# Shaping a minibinder against a cupin domain

A tryptophan lies beside a tyrosine and an isoleucine in the strands of this binding site, bordered by polar and charged loops. The target is an (S)-ureidoglycine aminohydrolase cupin domain-containing protein from Pseudomonadota, and the binder is a 92-residue helical minibinder.

Target sequence: MVSLDSFKDLAGIKMGAFKPKPTTLTEGQEESAQTLWSSPDGLTNIGVWECTPGRFTADRTSAGEYCHIIKGRATVRNEDGSTPREIGPGDLLVLPQGWKGEWEIHEHMRKLYVISPSS

Starting binder: ESEALRRFKEMDERLYEALMRGVSQEEAMRAYREERDRYLGSIEAGRVTDEDVEAMEERHRETRGEGVNQDIRGARGLAQHEFMRRLERLRQ

Structure prediction before any mutation:
Amino acid sequence: MVSLDSFKDLAGIKMGAFKPKPTTLTEGQEESAQTLWSSPDGLTNIGVWECTPGRFTADRTSAGEYCHIIKGRATVRNEDGSTPREIGPGDLLVLPQGWKGEWEIHEHMRKLYVISPSS
Amino acid sequence: ESEALRRFKEMDERLYEALMRGVSQEEAMRAYREERDRYLGSIEAGRVTDEDVEAMEERHRETRGEGVNQDIRGARGLAQHEFMRRLERLRQ
């Protein structure tokens, strides 16, 4: 029997405690995450994440990430500053495995994330 | 608790602590993989039981929900998966 999981009202999911973001470049920036689903092999993880305004670095060496923005606005760019992307509600951002870069959160953000290593 | 399970947990904890201290994922994963290879290269894989493997899988499930940092959670998940896959091949 194959079991199906579904999750409703992503914008209304209650978040856990906000914690300081380890890679922040902005005093006081915090993040929170709530895992919704993990594949049996543990490689694919799906959940919701929030972060307060500010800049932080990110590293997707171990797994790529698909980000669907539920609320807030951000600018995301490559580590060398190139290829800025503005993202906001309803948008999808794809961060391929191996990507390193920087986020600047302009408005308190919530995103649905899917993190999975490529092939 | 078996030696294999203990090492699995200890290696995961060391990886987590390094990432929390700000060690890059590349460096932290390299150190993890080197330690994994040394350990798994020295064990008698036939002595690792199905119960040990089940306990490793349970830890893997538990740690997927720990913390809030996506970089760290992704790296831990990959590291544990790779360890268990390598061990499974050695046991065949």

All structures and binding changes here are computed, and none is confirmed by measurement. Each trial mutates the baseline, the best design so far. Mutated residues are the binder's, and the partners they touch are the target's.

## Helix 4 and its neighbours

Problem: Asn69 rests on target Pro22, and Leu78 on Ser62. Would asparagine 69 to aspartate with leucine 78 to glutamate give a better binder?

Solution: No, a roughly equivalent one is predicted, so the baseline stays. Asp69 forms a salt bridge with Lys21 but approaches negative Glu31. Glu78 hydrogen-bonds to Ser62, while binder Gln25 loses two bonds to the target backbone. These effects may cancel.

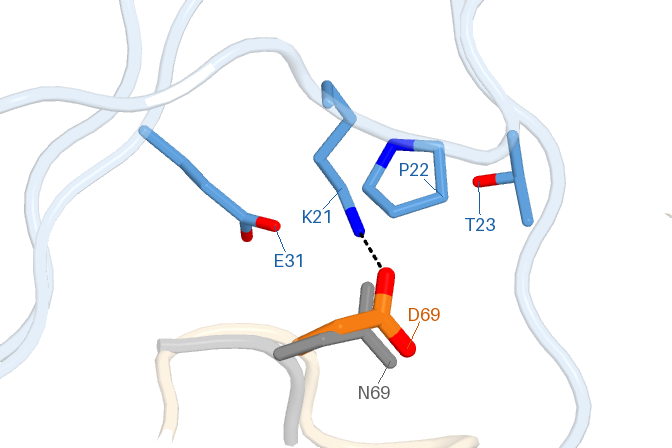
Asparagine 69 to aspartate near Lys21 and Glu31, with the old side chain gray, the new orange and target residues blue. Throughout, dashed lines are the polar contacts of just the one model drawn; the text goes by what most predictions agree on, which may be fewer bonds.

Problem: Gln25 hydrogen-bonds to target Asp59 and Ser62, while Asp71 pairs with Arg60. Would glutamine 25 to lysine with aspartate 71 to tyrosine be a gain or a loss?

Solution: A large predicted loss. The variant cannot be placed reliably, perhaps because two polar anchors go at once.

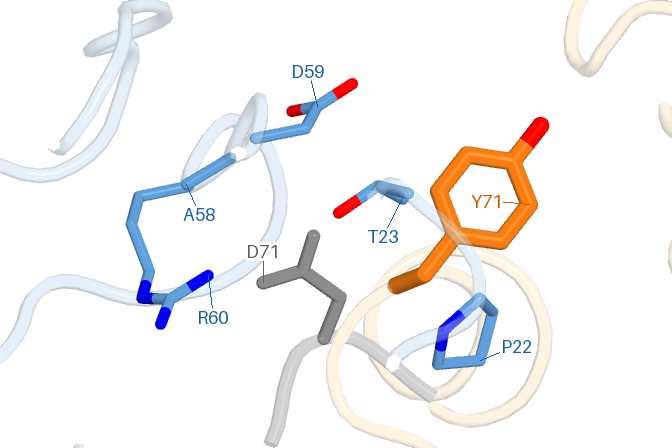
Aspartate 71 to tyrosine near target Asp59 and Arg60.

Problem: Gln70 lies against target Trp49, Tyr113 and Ile115, and Leu78 against Ser62. Is binding better or worse after glutamine 70 to valine and leucine 78 to valine?

Solution: Far better, by prediction, and both mutations enter the baseline. Val70 contacts Tyr113, while Val78 grazes Leu43, Ser62 and Pro117. The hydrophobic patch may prefer valine to a polar amide, though either mutation could be responsible.

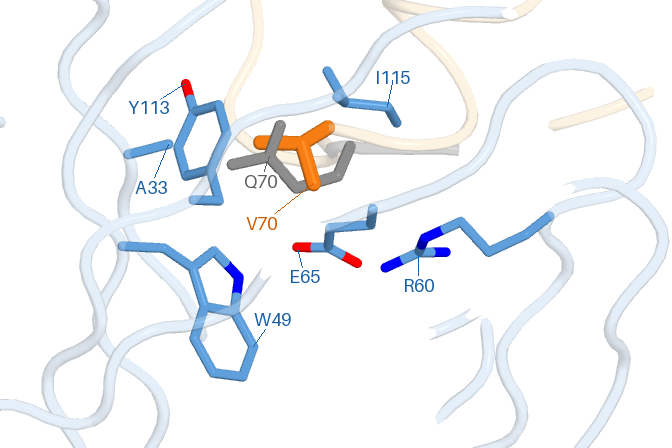
Glutamine 70 to valine near target Trp49, Tyr113 and Ile115.

## Helix 3 and the surroundings of target threonine 35

Problem: Arg64 hydrogen-bonds to the target's Ser39 backbone, and Arg73 to Thr35 and Tyr113. Would arginine 64 to valine with arginine 73 to proline tighten or loosen the grip?

Solution: Loosen it, as modelled. Val64 touches only Gly42, and Pro73 has no lasting partner. Lost hydrogen bonds probably matter, and proline may also disturb helix 4.

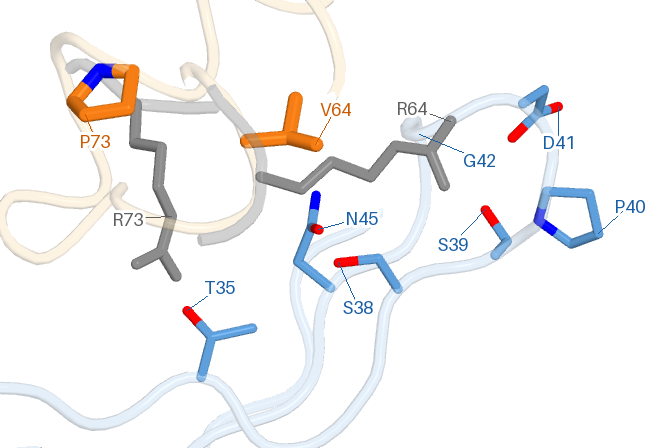
Arginine 64 to valine and arginine 73 to proline near target Thr35 and Gly42.

Problem: Gln25 holds target Asp59 and Ser62, while Arg64 lies along Ser38 and Gly42. What is the verdict on glutamine 25 to arginine with arginine 64 to methionine?

Solution: Very unfavourable; predicted binding falls sharply. No dependable pose emerges, so disrupted hydrogen bonding is only a possible cause.

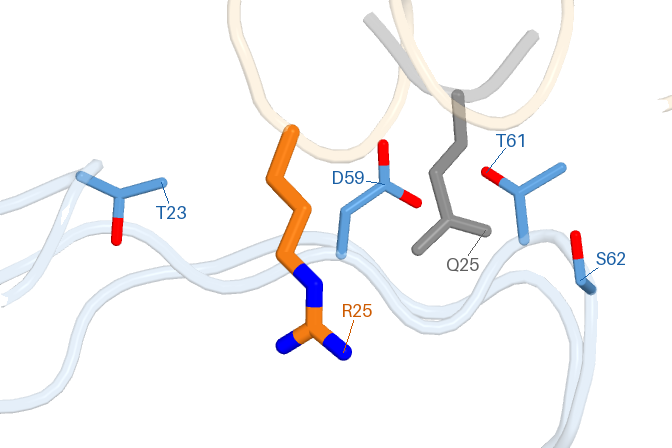
Glutamine 25 to arginine, laid onto the earlier pose, near target Asp59 and Ser62.

Problem: Arg64 reaches target Ser39, and Gly65 skims Thr35. True or false: arginine 64 to asparagine with glycine 65 to glutamine weakens binding.

Solution: False; tighter binding is predicted, and both are kept. Asn64 hydrogen-bonds to the Gly42 backbone and meets Asn45, Gln65 rests on Thr35, and binder Gly67 gains a backbone bond with target Ala33. Together they may seat the helix end more closely.

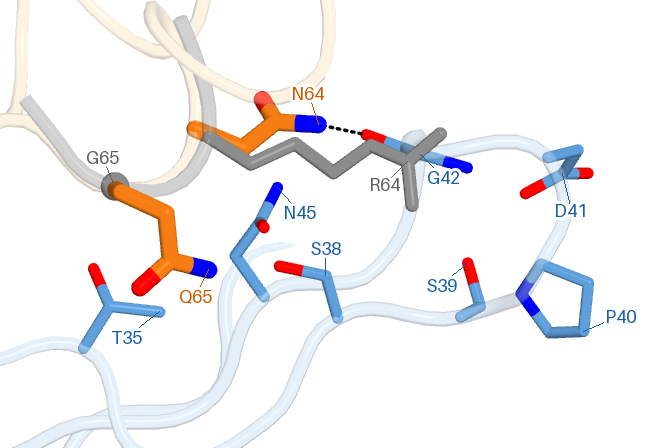
Arginine 64 to asparagine and glycine 65 to glutamine near target Thr35, Gly42 and Asn45.

## Helix 2 and the central contacts

Problem: Ser24 brushes target Asp59, and Val68 leans on Lys19. Would serine 24 to glutamate with valine 68 to isoleucine give a better binder?

Solution: No, a far worse one is predicted. Neither new residue holds a contact, the pose shifts, and binder Gln25 loses its bonds to Asp59. Repulsion between Glu24 and Asp59, or extra bulk at 68, could be responsible.

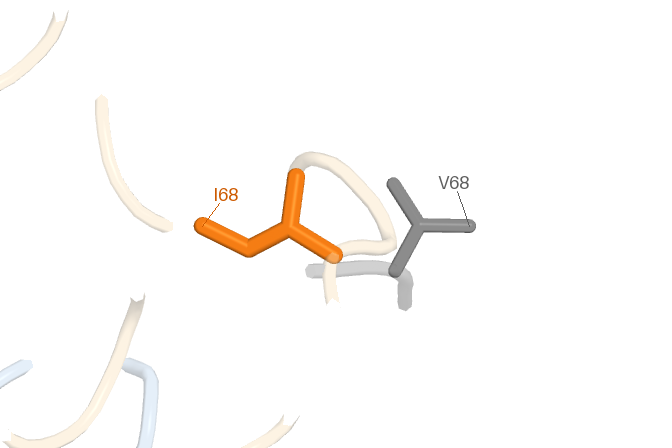
Valine 68 to isoleucine, with the old binder laid onto the new pose.

Problem: Gln25 and Asp71 both bond to the target's Asp59 backbone. Would glutamine 25 to arginine with aspartate 71 to glutamate be a gain or a loss?

Solution: A computed loss. Glu71 keeps that bond and the Arg60 salt bridge, though it nears Asp59's negative charge. Arg25 makes none of glutamine's hydrogen bonds, which seems the likelier cause.

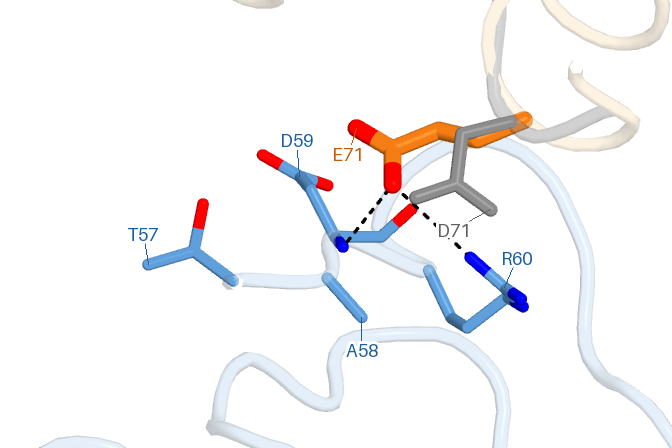
Aspartate 71 to glutamate near target Ala58, Asp59 and Arg60.

Problem: Met29 just reaches target Ser62, while Asn64 engages Thr35, Gly42 and Asn45. Is binding better or worse after methionine 29 to glutamate and asparagine 64 to leucine?

Solution: Far worse, the prediction says. Glu29 bonds to Ser62, but binder Gln25 loses its bond to that residue's backbone, and Leu64 finds no stable partner. Leucine probably suits this polar spot poorly.

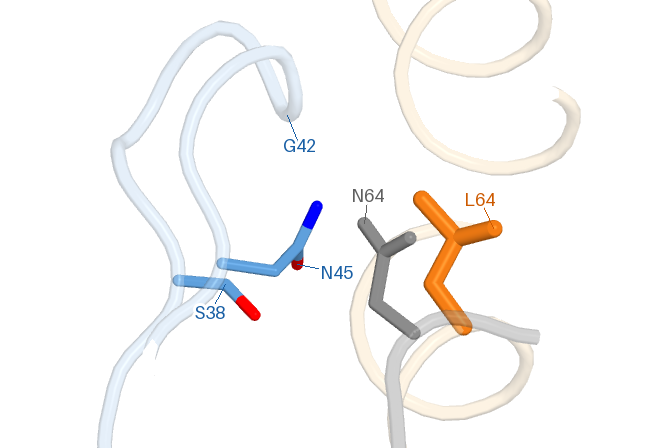
Asparagine 64 to leucine near target Ser38, Gly42 and Asn45.

Problem: Glu26 pairs with target Lys100, and Val70 touches Tyr113. Would glutamate 26 to tryptophan with valine 70 to phenylalanine tighten or loosen the grip?

Solution: The modelled grip loosens. Phe70 spreads over Ala33, Trp49, Tyr113 and Ile115, while Trp26 only grazes Thr61. The lost salt bridge may outweigh the added packing, or the phenyl ring may be too large.

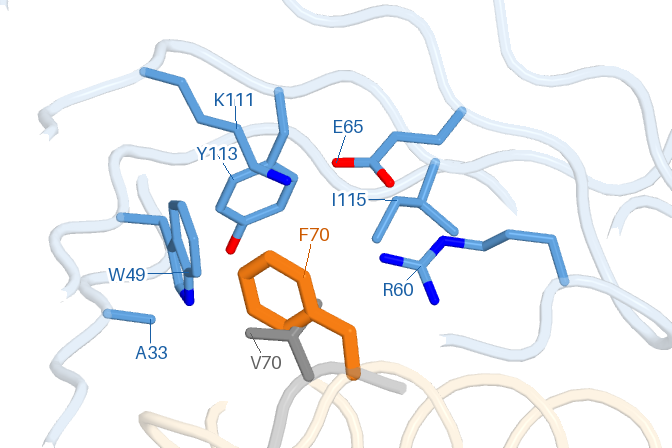
Valine 70 to phenylalanine near target Ala33, Trp49, Tyr113 and Ile115.

## The target's flanking loops

Problem: Gln25 bonds to target Asp59 and Ser62, and His81 to the Asp41 backbone. What is the verdict on glutamine 25 to asparagine with histidine 81 to asparagine?

Solution: Strongly unfavourable; predicted binding drops steeply, leaving the pose uncertain. The shorter side chains may fail to reach their loops.

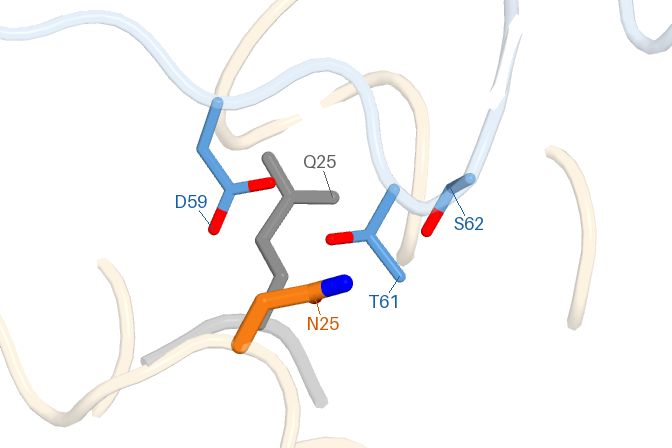
Glutamine 25 to asparagine, laid onto the earlier pose, near target Asp59, Thr61 and Ser62.

Problem: His60 sits against target Gly42, whose backbone bonds to binder Asn64. True or false: histidine 60 to leucine with asparagine 64 to glutamine weakens binding.

Solution: True, by prediction. Leu60 hardly reaches Asp41. Gln64 bonds to Asn45 instead of Gly42, and binder Gly67 loses its bond with Ala33. The longer amide may fit less neatly.

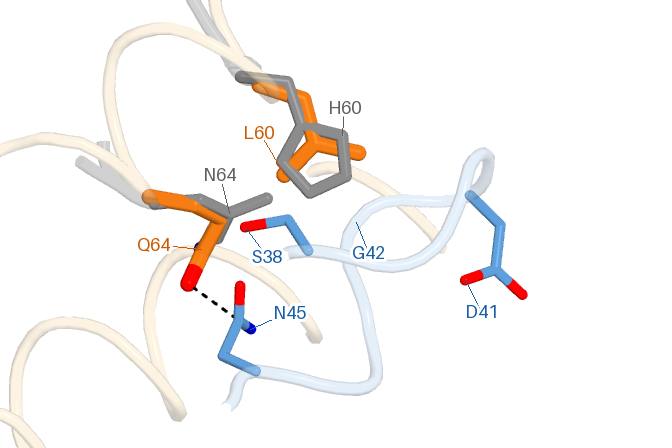
Asparagine 64 to glutamine and histidine 60 to leucine near target Asp41, Gly42 and Asn45.

## The hydrophobic patch and its rim

Problem: Asn69 contacts target Pro22 and Glu31, while Arg73 bonds to Thr35 and Tyr113. Would asparagine 69 to aspartate with arginine 73 to methionine give a better binder?

Solution: Yes, a better one is predicted, and it becomes the baseline. Met73 settles against Asn45, Tyr113 and Ile115. Since Asp69 sits near like-charged Glu31, methionine's nonpolar packing is the more plausible benefit, though it is not tested alone.

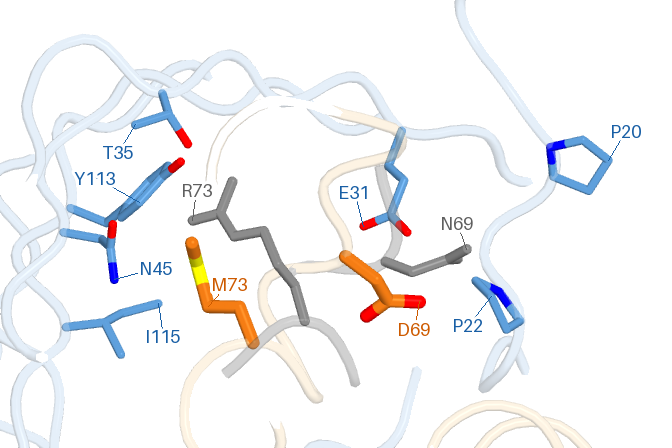
Arginine 73 to methionine and asparagine 69 to aspartate near target Glu31, Tyr113 and Ile115.

Problem: Gly67 lightly touches target Lys19, and Leu90 has no regular partner. Would glycine 67 to proline with leucine 90 to alanine be a gain or a loss?

Solution: A predicted loss. Pro67 skims Lys19 and Ala33, and Ala90 stays unengaged. Binder Asn64 and Gln65 lose their packing against Asn45 and Thr35 respectively, so proline may distort the loop.

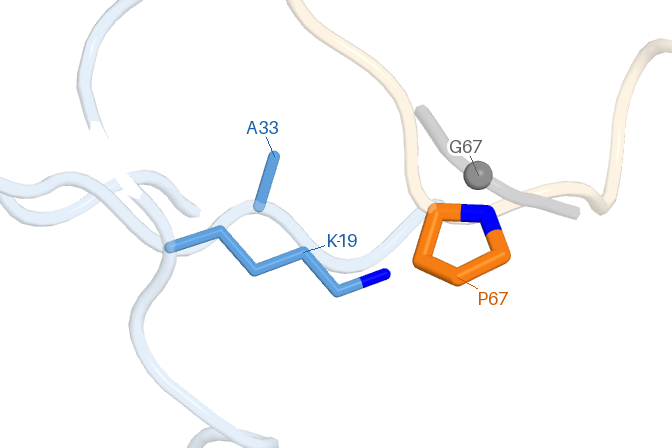
Glycine 67 to proline near target Lys19 and Ala33.

Problem: Asp69 lies near target Glu31, and Asp71 pairs with Arg60. Is binding better or worse after aspartate 69 to asparagine and aspartate 71 to glutamate?

Solution: Better, as computed, and both carry forward. The restored Asn69 hydrogen-bonds to Glu31 and meets Pro22. Glu71 keeps the salt bridge and adds packing against Asp59. Relieved repulsion and longer reach may both help.

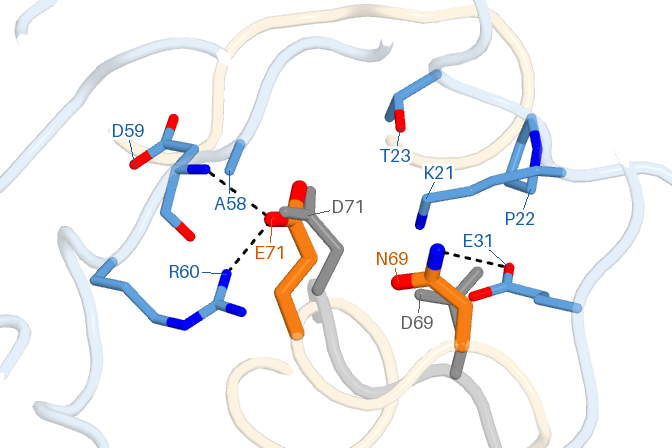
Aspartate 71 to glutamate and aspartate 69 to asparagine near target Glu31, Asp59 and Arg60.

Problem: Asn69 bonds to target Glu31, and Val70 now covers Trp49, Tyr113 and Ile115. Would asparagine 69 to tyrosine with valine 70 to asparagine tighten or loosen the grip?

Solution: Loosen it greatly, as modelled. Tyr69 retains only Pro22, and Asn70 loses Trp49. A polar amide probably suits the hydrophobic patch badly, and the missing Glu31 bond may add to the cost.

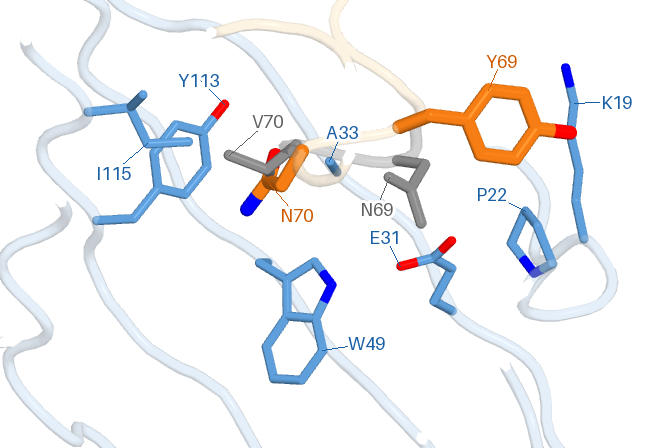
Valine 70 to asparagine and asparagine 69 to tyrosine near target Pro22, Trp49 and Tyr113.

Problem: Gln25 bonds to target Asp59 and Ser62, and His60 to the Gly42 backbone. What is the verdict on glutamine 25 to histidine with histidine 60 to lysine?

Solution: Unfavourable; expected binding goes down. Lys60 bonds to the Asp41 backbone, but His25 merely rests on Asp59. Its ring apparently cannot reproduce glutamine's hydrogen bonds.

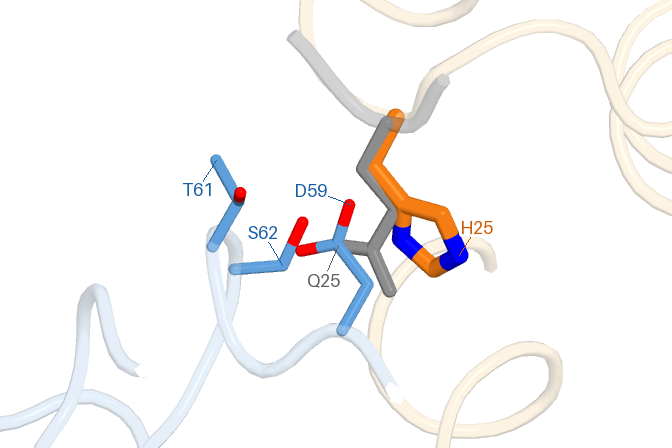
Glutamine 25 to histidine near target Asp59, Thr61 and Ser62.

## The whole interface

The best design differs from the start by Asn64, Gln65, Val70, Glu71, Met73 and Val78. It is predicted to bind far better, with a confidently modelled interface.

Final binder: ESEALRRFKEMDERLYEALMRGVSQEEAMRAYREERDRYLGSIEAGRVTDEDVEAMEERHRETNQEGVNVEIMGARGVAQHEFMRRLERLRQ

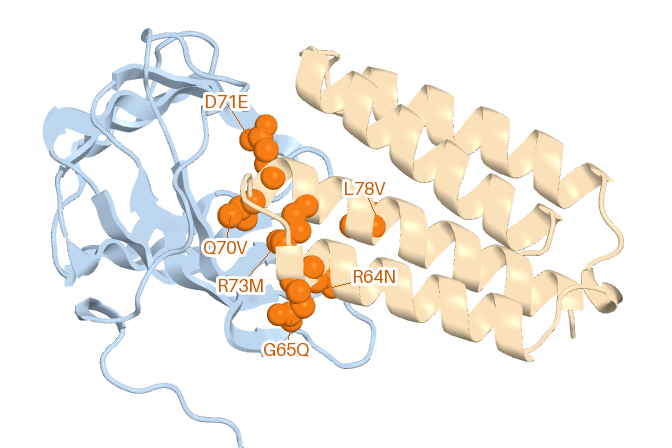
The final complex, with the target pale blue, the binder pale orange and changed side chains as orange spheres.

Because mutations come in pairs, preferences at single positions are inferences. The predictions favor a compact nonpolar centre, with binder Val70 on target Trp49, Tyr113 and Ile115, and Met73 and Val78 nearby. Around it they favor polar side chains of the appropriate length: Gln25 for target Asp59 and Ser62, Asn64 for Gly42 and Asn45, Asn69 for Glu31, and an acid at 71, preferably glutamate, for Arg60.

They disfavor every tested replacement of binder Gln25, polar or bulky residues at 70, nonpolar residues at 64, and proline at 67 or 73.